Fitting a nanobody to a bacterial RNA-binding protein

How does a binder grip a surface where greasy and charged side chains lie side by side? The target, an RNA-binding protein from Alphaproteobacteria, offers strands and loops that mix valines and leucine with arginines and aspartates. A partner has to cover the hydrophobic groups without stranding a charge away from water.

Target: MSDRLRLDKWLWHARFFKTRGLAQDIIQSGRMRVNGDKIHKSSREIGKGDVLTFPQADRVRVIRVIGIPLRRGSAPEAQIHYEDLDPIPSRMPEDPDAVSFPPPDA

Starting nanobody: QVQLQESGGGLVQAGGSLRLSCAASGSISGAILSGWYRQAPGKQRELVAAISRRGSTVYANSVKGRFTISRDNAANTVYLQMNSLKPEDTAVYYCNVQEPGPGLFVDDYWGQGTQVTVSS

This is the structural model for those sequences.
């Protein structure tokens, strides 16, 4: 099934976390939800249409999966694989490894 | 602590419509995600529709074009308009609200469910 990927690898490929280990830590801490269900297994597979709720940096992200990134590529490449349902209007400096390109707060 | 009460379920003929309401006991304007889930007998609970606090919506493929989720923050209520109902929509429908809690945990609240039965 080429349309699913382990949650930890997906989060890393989509550039939500710098390493796969950081993604695993968040999942195993009990702070990850897939479609409302709290999950602890980093090997849980996800695919298109799943809704993810998880902490990243100083806030909780709400993300819809649109696709499966084949590799950890650039931020623009990663961003085509998800939709941010609760985007930041923040003016905080962007993390070089972050996958978000928020516009400066006008 | 927010408490959720669903209403609007019932028995309806195929092709009919129902409107589900989820009334919250307190403000839901800060909820990062609010939504409807359903569980048919012997099946896993599945996401039907969700709406983020910024108004973005998600729908299960099986309900797209037939169901519409909305939220009225002044009334602390989440709605699910269900049109063109099919027998396979028969399930208990649950409301869920998710909000950030301490330590970046997500607190969630569930209603007790409302039965929707669609007869052919």
């Amino acid at each position: 099934m080429s349309d699913r990927l382990r949650l930890d690898k997906w989060l890393w490929h989509a550039r939500f976390f710098k390493t796969r280990g950081l993604a695993q830590d968040i999942i195993q801490s009990g702070r990850m939800r897939v479609n409302g269900d709290k999950i602890h297994k980093s090997s849980r597979e996800i695919g298109k249409g799943d809704v993810l709720t998880f902490p990243q940096a100083d806030r909780v992200r709400v993300i819809r999966v649109i696709g499966i990134p084949l590799r950890r590529g650039s931020a623009p490449e990663a961003q085509i694989h998800y939709e941010d349902l609760d985007p930041i209007p923040s003016r905080m400096p962007e993390d070089p490894d972050a996958v978000s390109f928020p516009p400066p707060d006008a | 602590q927010v408490q959720l009460q669903e209403s609007g379920g019932g028995l309806v003929q195929a092709g009919g419509s129902l409107r589900l309401s989820c009334a919250a006991s307190g403000s839901i304007s800060g909820a990062i995600l609010s939504g409807w889930y359903r569980q048919a007998p012997g099946k896993q609970r599945e996401l039907v529709a969700a709406i983020s606090r910024r108004g973005s919506t998600v729908y299960a493929n099986s309900v797209k074009g037939r169901f519409t989720i909305s939220r009225d923050n002044a009334a602390n209520t989440v709605y699910l308009q269900m049109n063109s109902l099919k027998p396979e929509d028969t399930a208990v429908y649950y409301c869920n609200v998710q909000e950030p809690g301490p330590g970046l945990f997500v607190d969630d609240y569930w209603g007790q469910g409302t039965q929707v039965t669609v007869s052919s």

Every structure and binding effect here comes from computation, with nothing measured. Numbering is sequential along each chain, not by an antibody scheme. Each mutant is built from and compared with the incumbent, the best design so far. All swaps are in the nanobody, mostly far from its scaffold's ends, in the binding loops CDR1, CDR2 and CDR3.

1. What does Phe105Leu do in CDR3? Predicted affinity holds about level, and the starting design stays. Leucine rests against the target's Arg31 as phenylalanine did, so this contact seems not to need a ring. The nanobody's Arg54 also loses a backbone hydrogen bond, at no evident net cost.

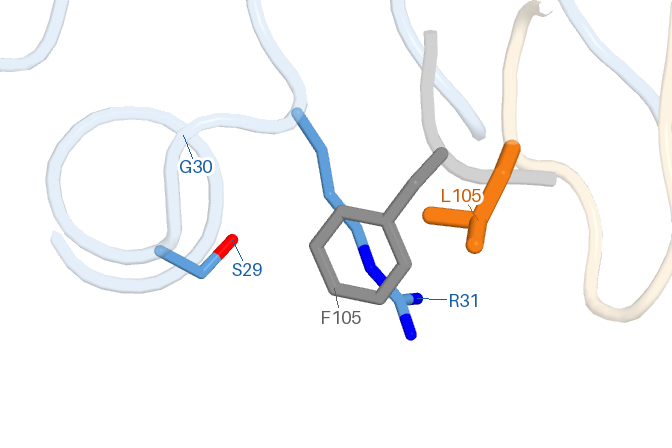
Phe105Leu beside target Gly30 and Arg31, with the old side chain gray, the new one orange and target residues blue. Dashes in these pictures mark polar contacts in a single prediction; the text goes by what most predictions agree on, which may be fewer bonds.

2. How do Ser52Phe and Arg54Ser fare in CDR2? They are predicted to be tolerated, leaving the incumbent in place. Phe52 gives up a hydrogen bond to the target's Leu85 backbone but reaches its Val51 and Val62. Ser54 bonds to that backbone instead, while arginine's salt bridge to target Asp86 disappears. Gains and losses may cancel.

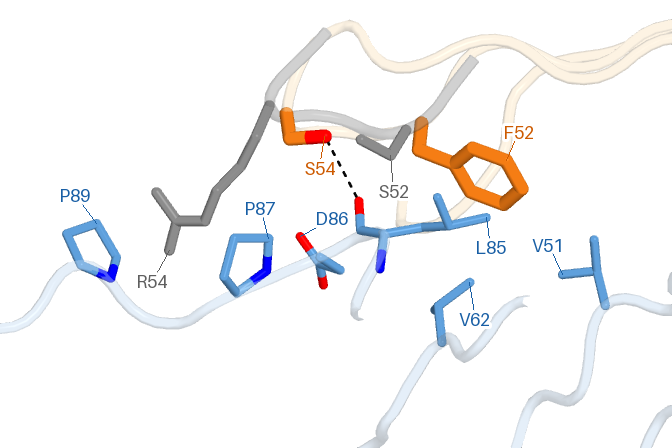
Ser52Phe and Arg54Ser with target Val51, Val62, Leu85 and Asp86.

3. What about Ser52His with Ser56Leu, also in CDR2? This mutant comes out far behind in the prediction and is dropped. His52 keeps the bond to target Leu85, but Leu56 makes no lasting contact where serine touched that residue. The nanobody's Leu33 also leaves target Val62. The loop may sit less well, though neither swap can be blamed alone.

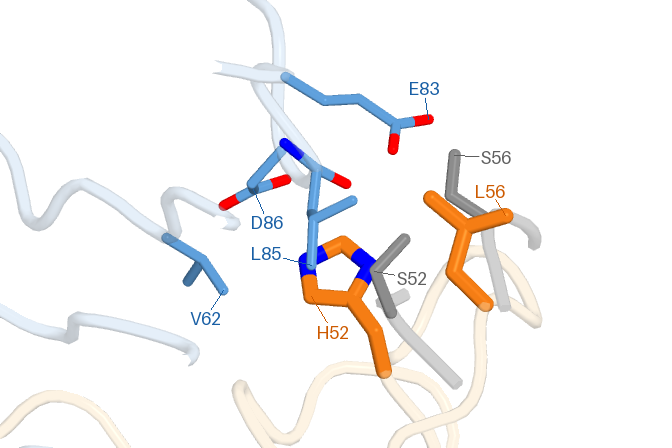
Ser52His and Ser56Leu near target Leu85 and Asp86.

4. Does Gln98Asn in CDR3 make a difference? Predicted affinity falls, so glutamine stays. It forms a hydrogen bond with the target's Thr53, which asparagine only grazes. The same amide on a chain one carbon shorter apparently lacks the reach.

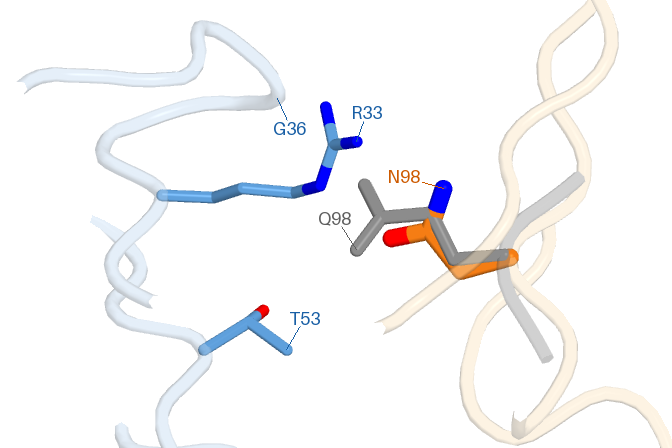
Gln98Asn near target Thr53.

5. What follows from Pro100Ala and Phe105Trp in CDR3? The modelled interface improves, and this mutant becomes the incumbent. Ala100 settles against the target's Val60, which proline scarcely reached, and the broader ring of Trp105 covers target Gly30 as well as Arg31. Either could help by burying more surface.

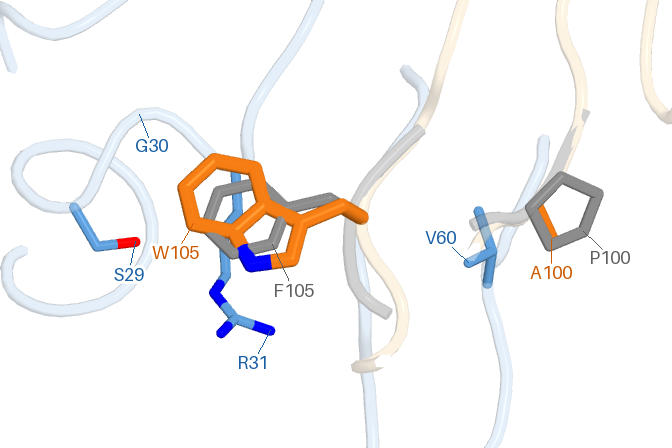
Pro100Ala and Phe105Trp with target Gly30, Arg31 and Val60.

6. How does Ile32Leu in CDR1 combine with Ser52Ala in CDR2? The prediction hardly moves, and neither is kept. Leu32 covers the target's Val60 and Val62 as isoleucine did, although neighbouring Leu33 slips off Val62. Ala52 still touches target Leu85 without a hydrogen bond, suggesting that serine's hydroxyl is dispensable here.

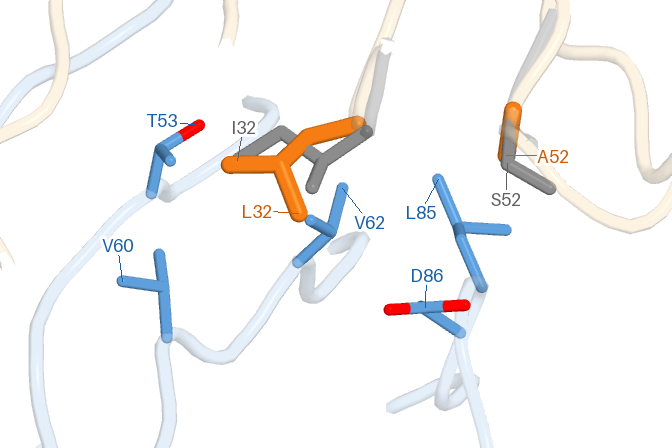
Ile32Leu and Ser52Ala with target Val60, Val62 and Leu85.

7. What does Ser56Ile do in CDR2? Predicted affinity rises, giving a new incumbent. Serine touched only the target's Leu85, whereas isoleucine spans Leu85 and Pro87. Covering both nonpolar side chains plausibly outweighs the contacts lost by the nanobody's Arg54 and Val58. Leucine made no such fit in mutant 3, so shape or neighbours probably matter too.

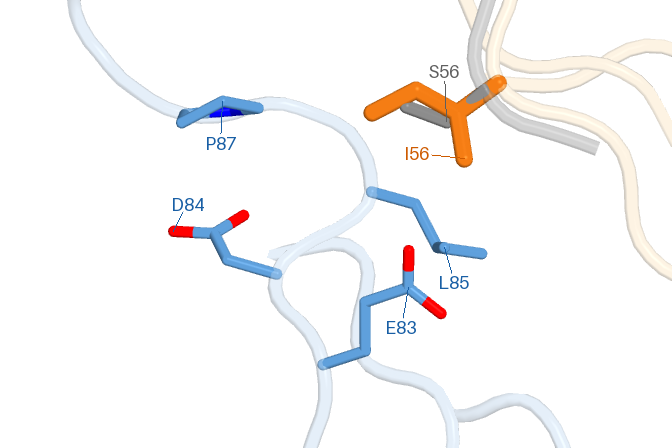
Ser56Ile beside target Leu85 and Pro87.

8. Where do Leu33Val in CDR1 and Arg54Leu in CDR2 lead? The modelled interface deteriorates sharply, and both are discarded. Val33 still meets the target's Val62. Leu54 loses the salt bridge to target Asp86 and the bond to the Pro87 backbone, and lays a greasy group against the acid. That may explain why it fares worse than polar serine in mutant 2, although both came with a second swap.

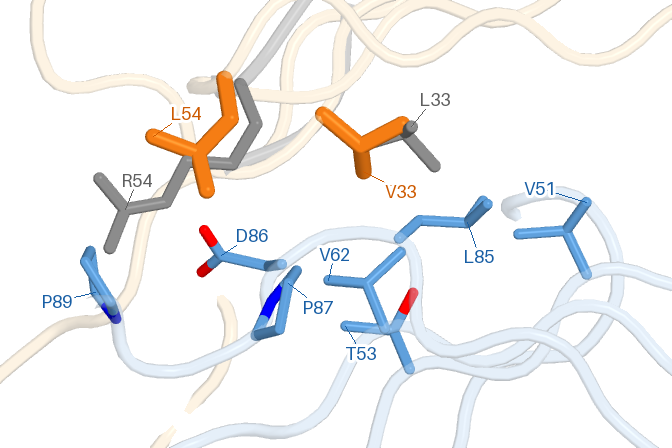
Leu33Val and Arg54Leu with target Val62, Asp86 and Pro87.

9. What happens with Gln98Ile and Leu104Gly in CDR3? The score is about even, so the incumbent remains. Ile98 trades the hydrogen bond to target Thr53 for packing against Thr53 and Arg33, perhaps supplying the contact that asparagine could not. Gly104 gives up leucine's contacts with target Pro55, Asp58, Arg59 and Val60, but its backbone bonds to Arg31. New contacts may offset the old.

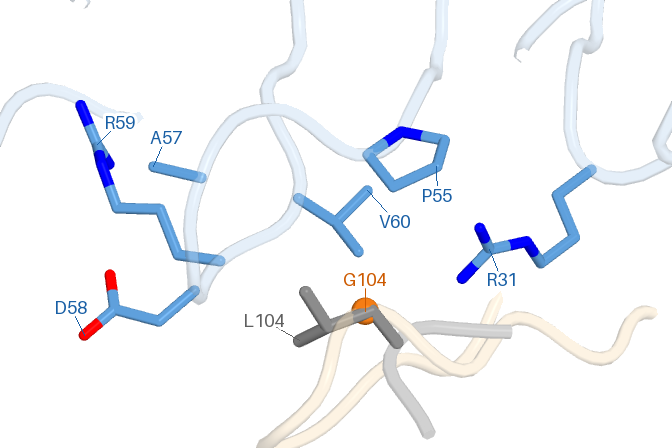
Leu104Gly with target Arg31, Pro55, Asp58, Arg59 and Val60.

10. How do Thr57Ile and Val58Glu fare in CDR2? They are predicted to be very damaging and are left behind. Position 57 has no stable target contact either way. Glu58 gains a salt bridge to the target's Arg64 but also sits near its Glu83 and against Leu85. Repulsion and the cost of partly burying a charge could outweigh the new pairing.

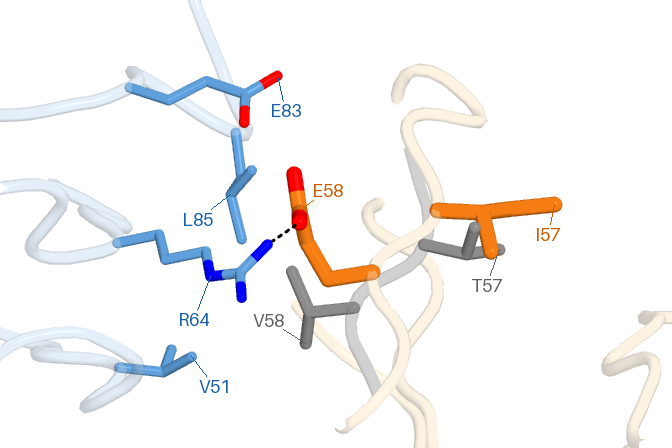
Thr57Ile and Val58Glu with target Arg64, Glu83 and Leu85.

11. What of Ile56Tyr in CDR2 with Leu104Tyr in CDR3? This mutant is inferior by the score and goes no further. Tyr56 keeps the contacts with target Leu85 and Pro87. Tyr104 bonds to the target's Asp58 backbone but abandons Pro55 and Val60. Since glycine lost those too in a tolerated mutant, awkward bulk at either position may be the likelier cause.

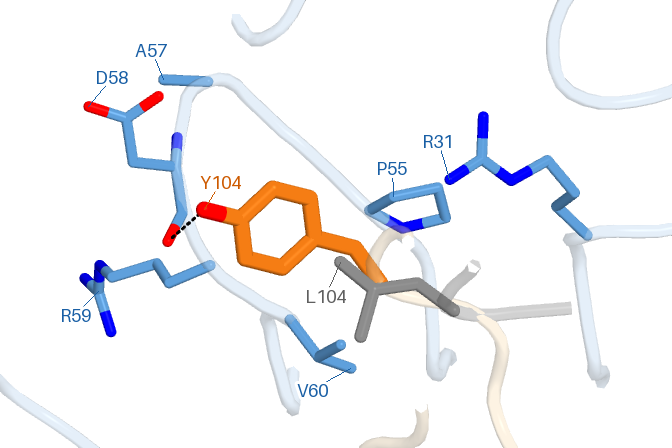
Leu104Tyr with target Pro55, Asp58, Arg59 and Val60.

12. What do Glu99Phe and Val106Ile bring to CDR3? The pair comes out ahead in the prediction and becomes the incumbent. Neither residue at 99 holds on to the target, and Ile106 repeats valine's backbone bond to target Arg33 and its packing against Arg33, Thr53 and Val60. These contacts do not explain the gain, though an extra carbon might fill the space more snugly.

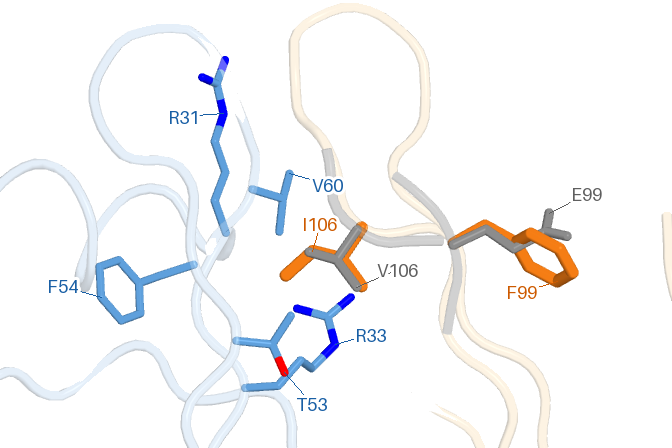
Glu99Phe and Val106Ile with target Arg33, Thr53 and Val60.

13. Does Gly103Ala in CDR3 change anything? It is predicted to be tolerated but is not adopted. The hydrogen bond to target Arg31 comes from the nanobody's backbone, so alanine can make it too.

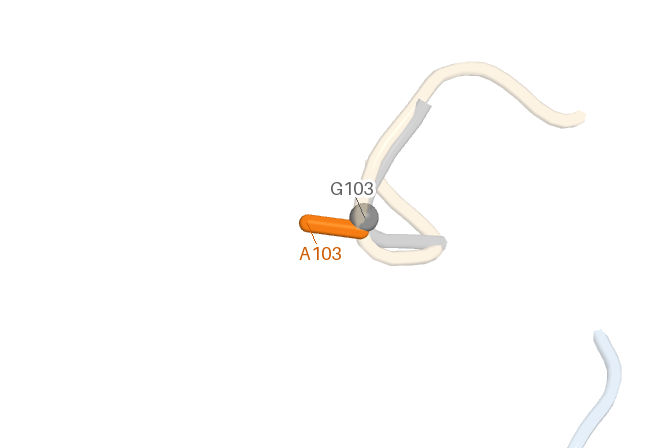
Gly103Ala, with no target residue close enough to be drawn.

14. How does Ser52Phe fare alongside Val58Ile in CDR2? Predicted affinity falls steeply, and the incumbent stands. Phe52 reaches target Val51 and Val62 but loses Leu85, while Ile58 leaves target Arg64 and Leu85 for Asn35. The nanobody's Ile32, Leu33 and Leu47 lose valine contacts too, suggesting a shifted pose. Phe52 was tolerated in mutant 2, so the trouble may be the combination or Ile58.

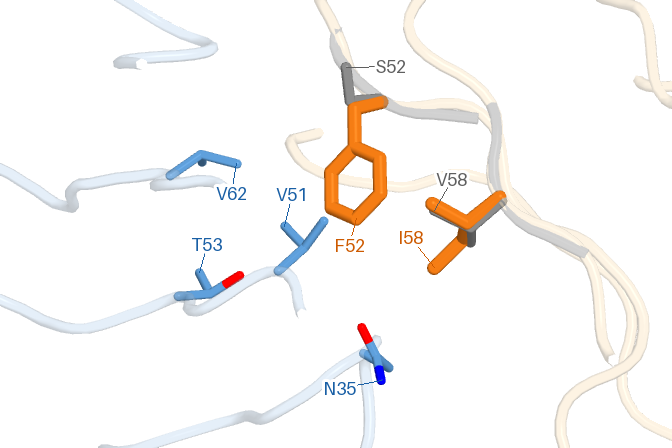
Ser52Phe and Val58Ile with target Asn35, Val51 and Val62, the old binder laid onto the new pose.

15. What comes of Ile56Arg in CDR2 and Trp105Tyr in CDR3? Predicted affinity is roughly unchanged, and neither is carried forward. Arg56 still lies against target Leu85 and Pro87 and adds a bond to the Asp84 backbone, so its long carbon stem may stand in for isoleucine. Tyr105 preserves the contact with target Arg31.

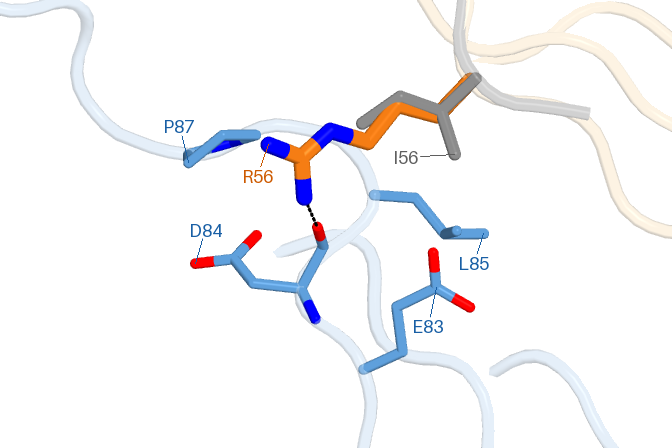
Ile56Arg with target Asp84, Leu85 and Pro87.

16. What does Trp105Leu do in CDR3? The two designs are about level by the score, and tryptophan stays. In this incumbent it rests only on target Arg31, as leucine does. This hints that Ala100 mattered more in mutant 5, though that swap is never tested alone.

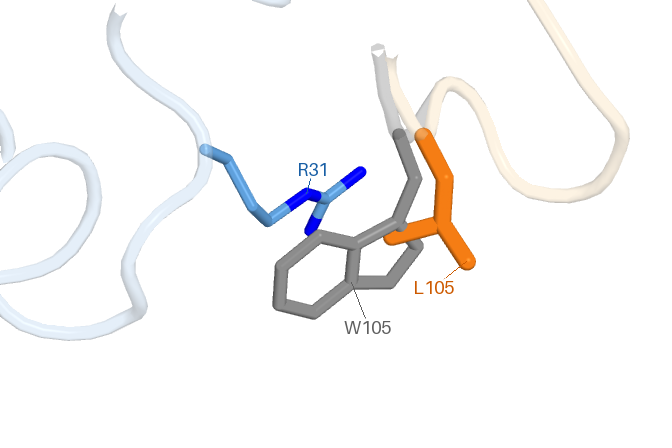
Trp105Leu beside target Arg31, the old binder laid onto the new pose.

The best design carries Ser56Ile, Glu99Phe, Pro100Ala, Phe105Trp and Val106Ile. It comes out far ahead of the start in the prediction, and its interface is modelled with confidence.

Final nanobody: QVQLQESGGGLVQAGGSLRLSCAASGSISGAILSGWYRQAPGKQRELVAAISRRGITVYANSVKGRFTISRDNAANTVYLQMNSLKPEDTAVYYCNVQFAGPGLWIDDYWGQGTQVTVSS

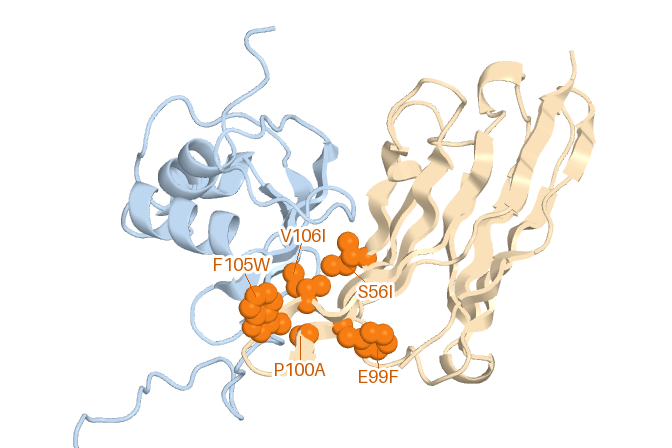
The whole final complex, with the target pale blue, the binder pale orange and side chains that differ from the start as orange spheres.

So what does this target want? The predictions favor nonpolar cover for its Val60 and Val62, supplied by the nanobody's Ile32, Leu33, Ala100, Leu104 and Ile106, and a side chain at 56, such as isoleucine, that spans target Leu85 and Pro87. Position 98 needs to engage target Thr53, by hydrogen bond or packing. Position 105 is permissive, accepting leucine or an aromatic against target Arg31.

Around this packing, the modelled salt bridges join nanobody Arg53 and Arg54 to target Asp86, Arg45 to target Asp37, and Asp108 to target Arg33, although only Arg54 among them is varied. The predictions favor keeping a small residue at 52, a polar one at 54 and valine at 58. They argue against asparagine at 98 and, less firmly because the swaps came in pairs, against leucine at 54, an acid at 58, tyrosines at both 56 and 104, and enlarging 52 and 58 together.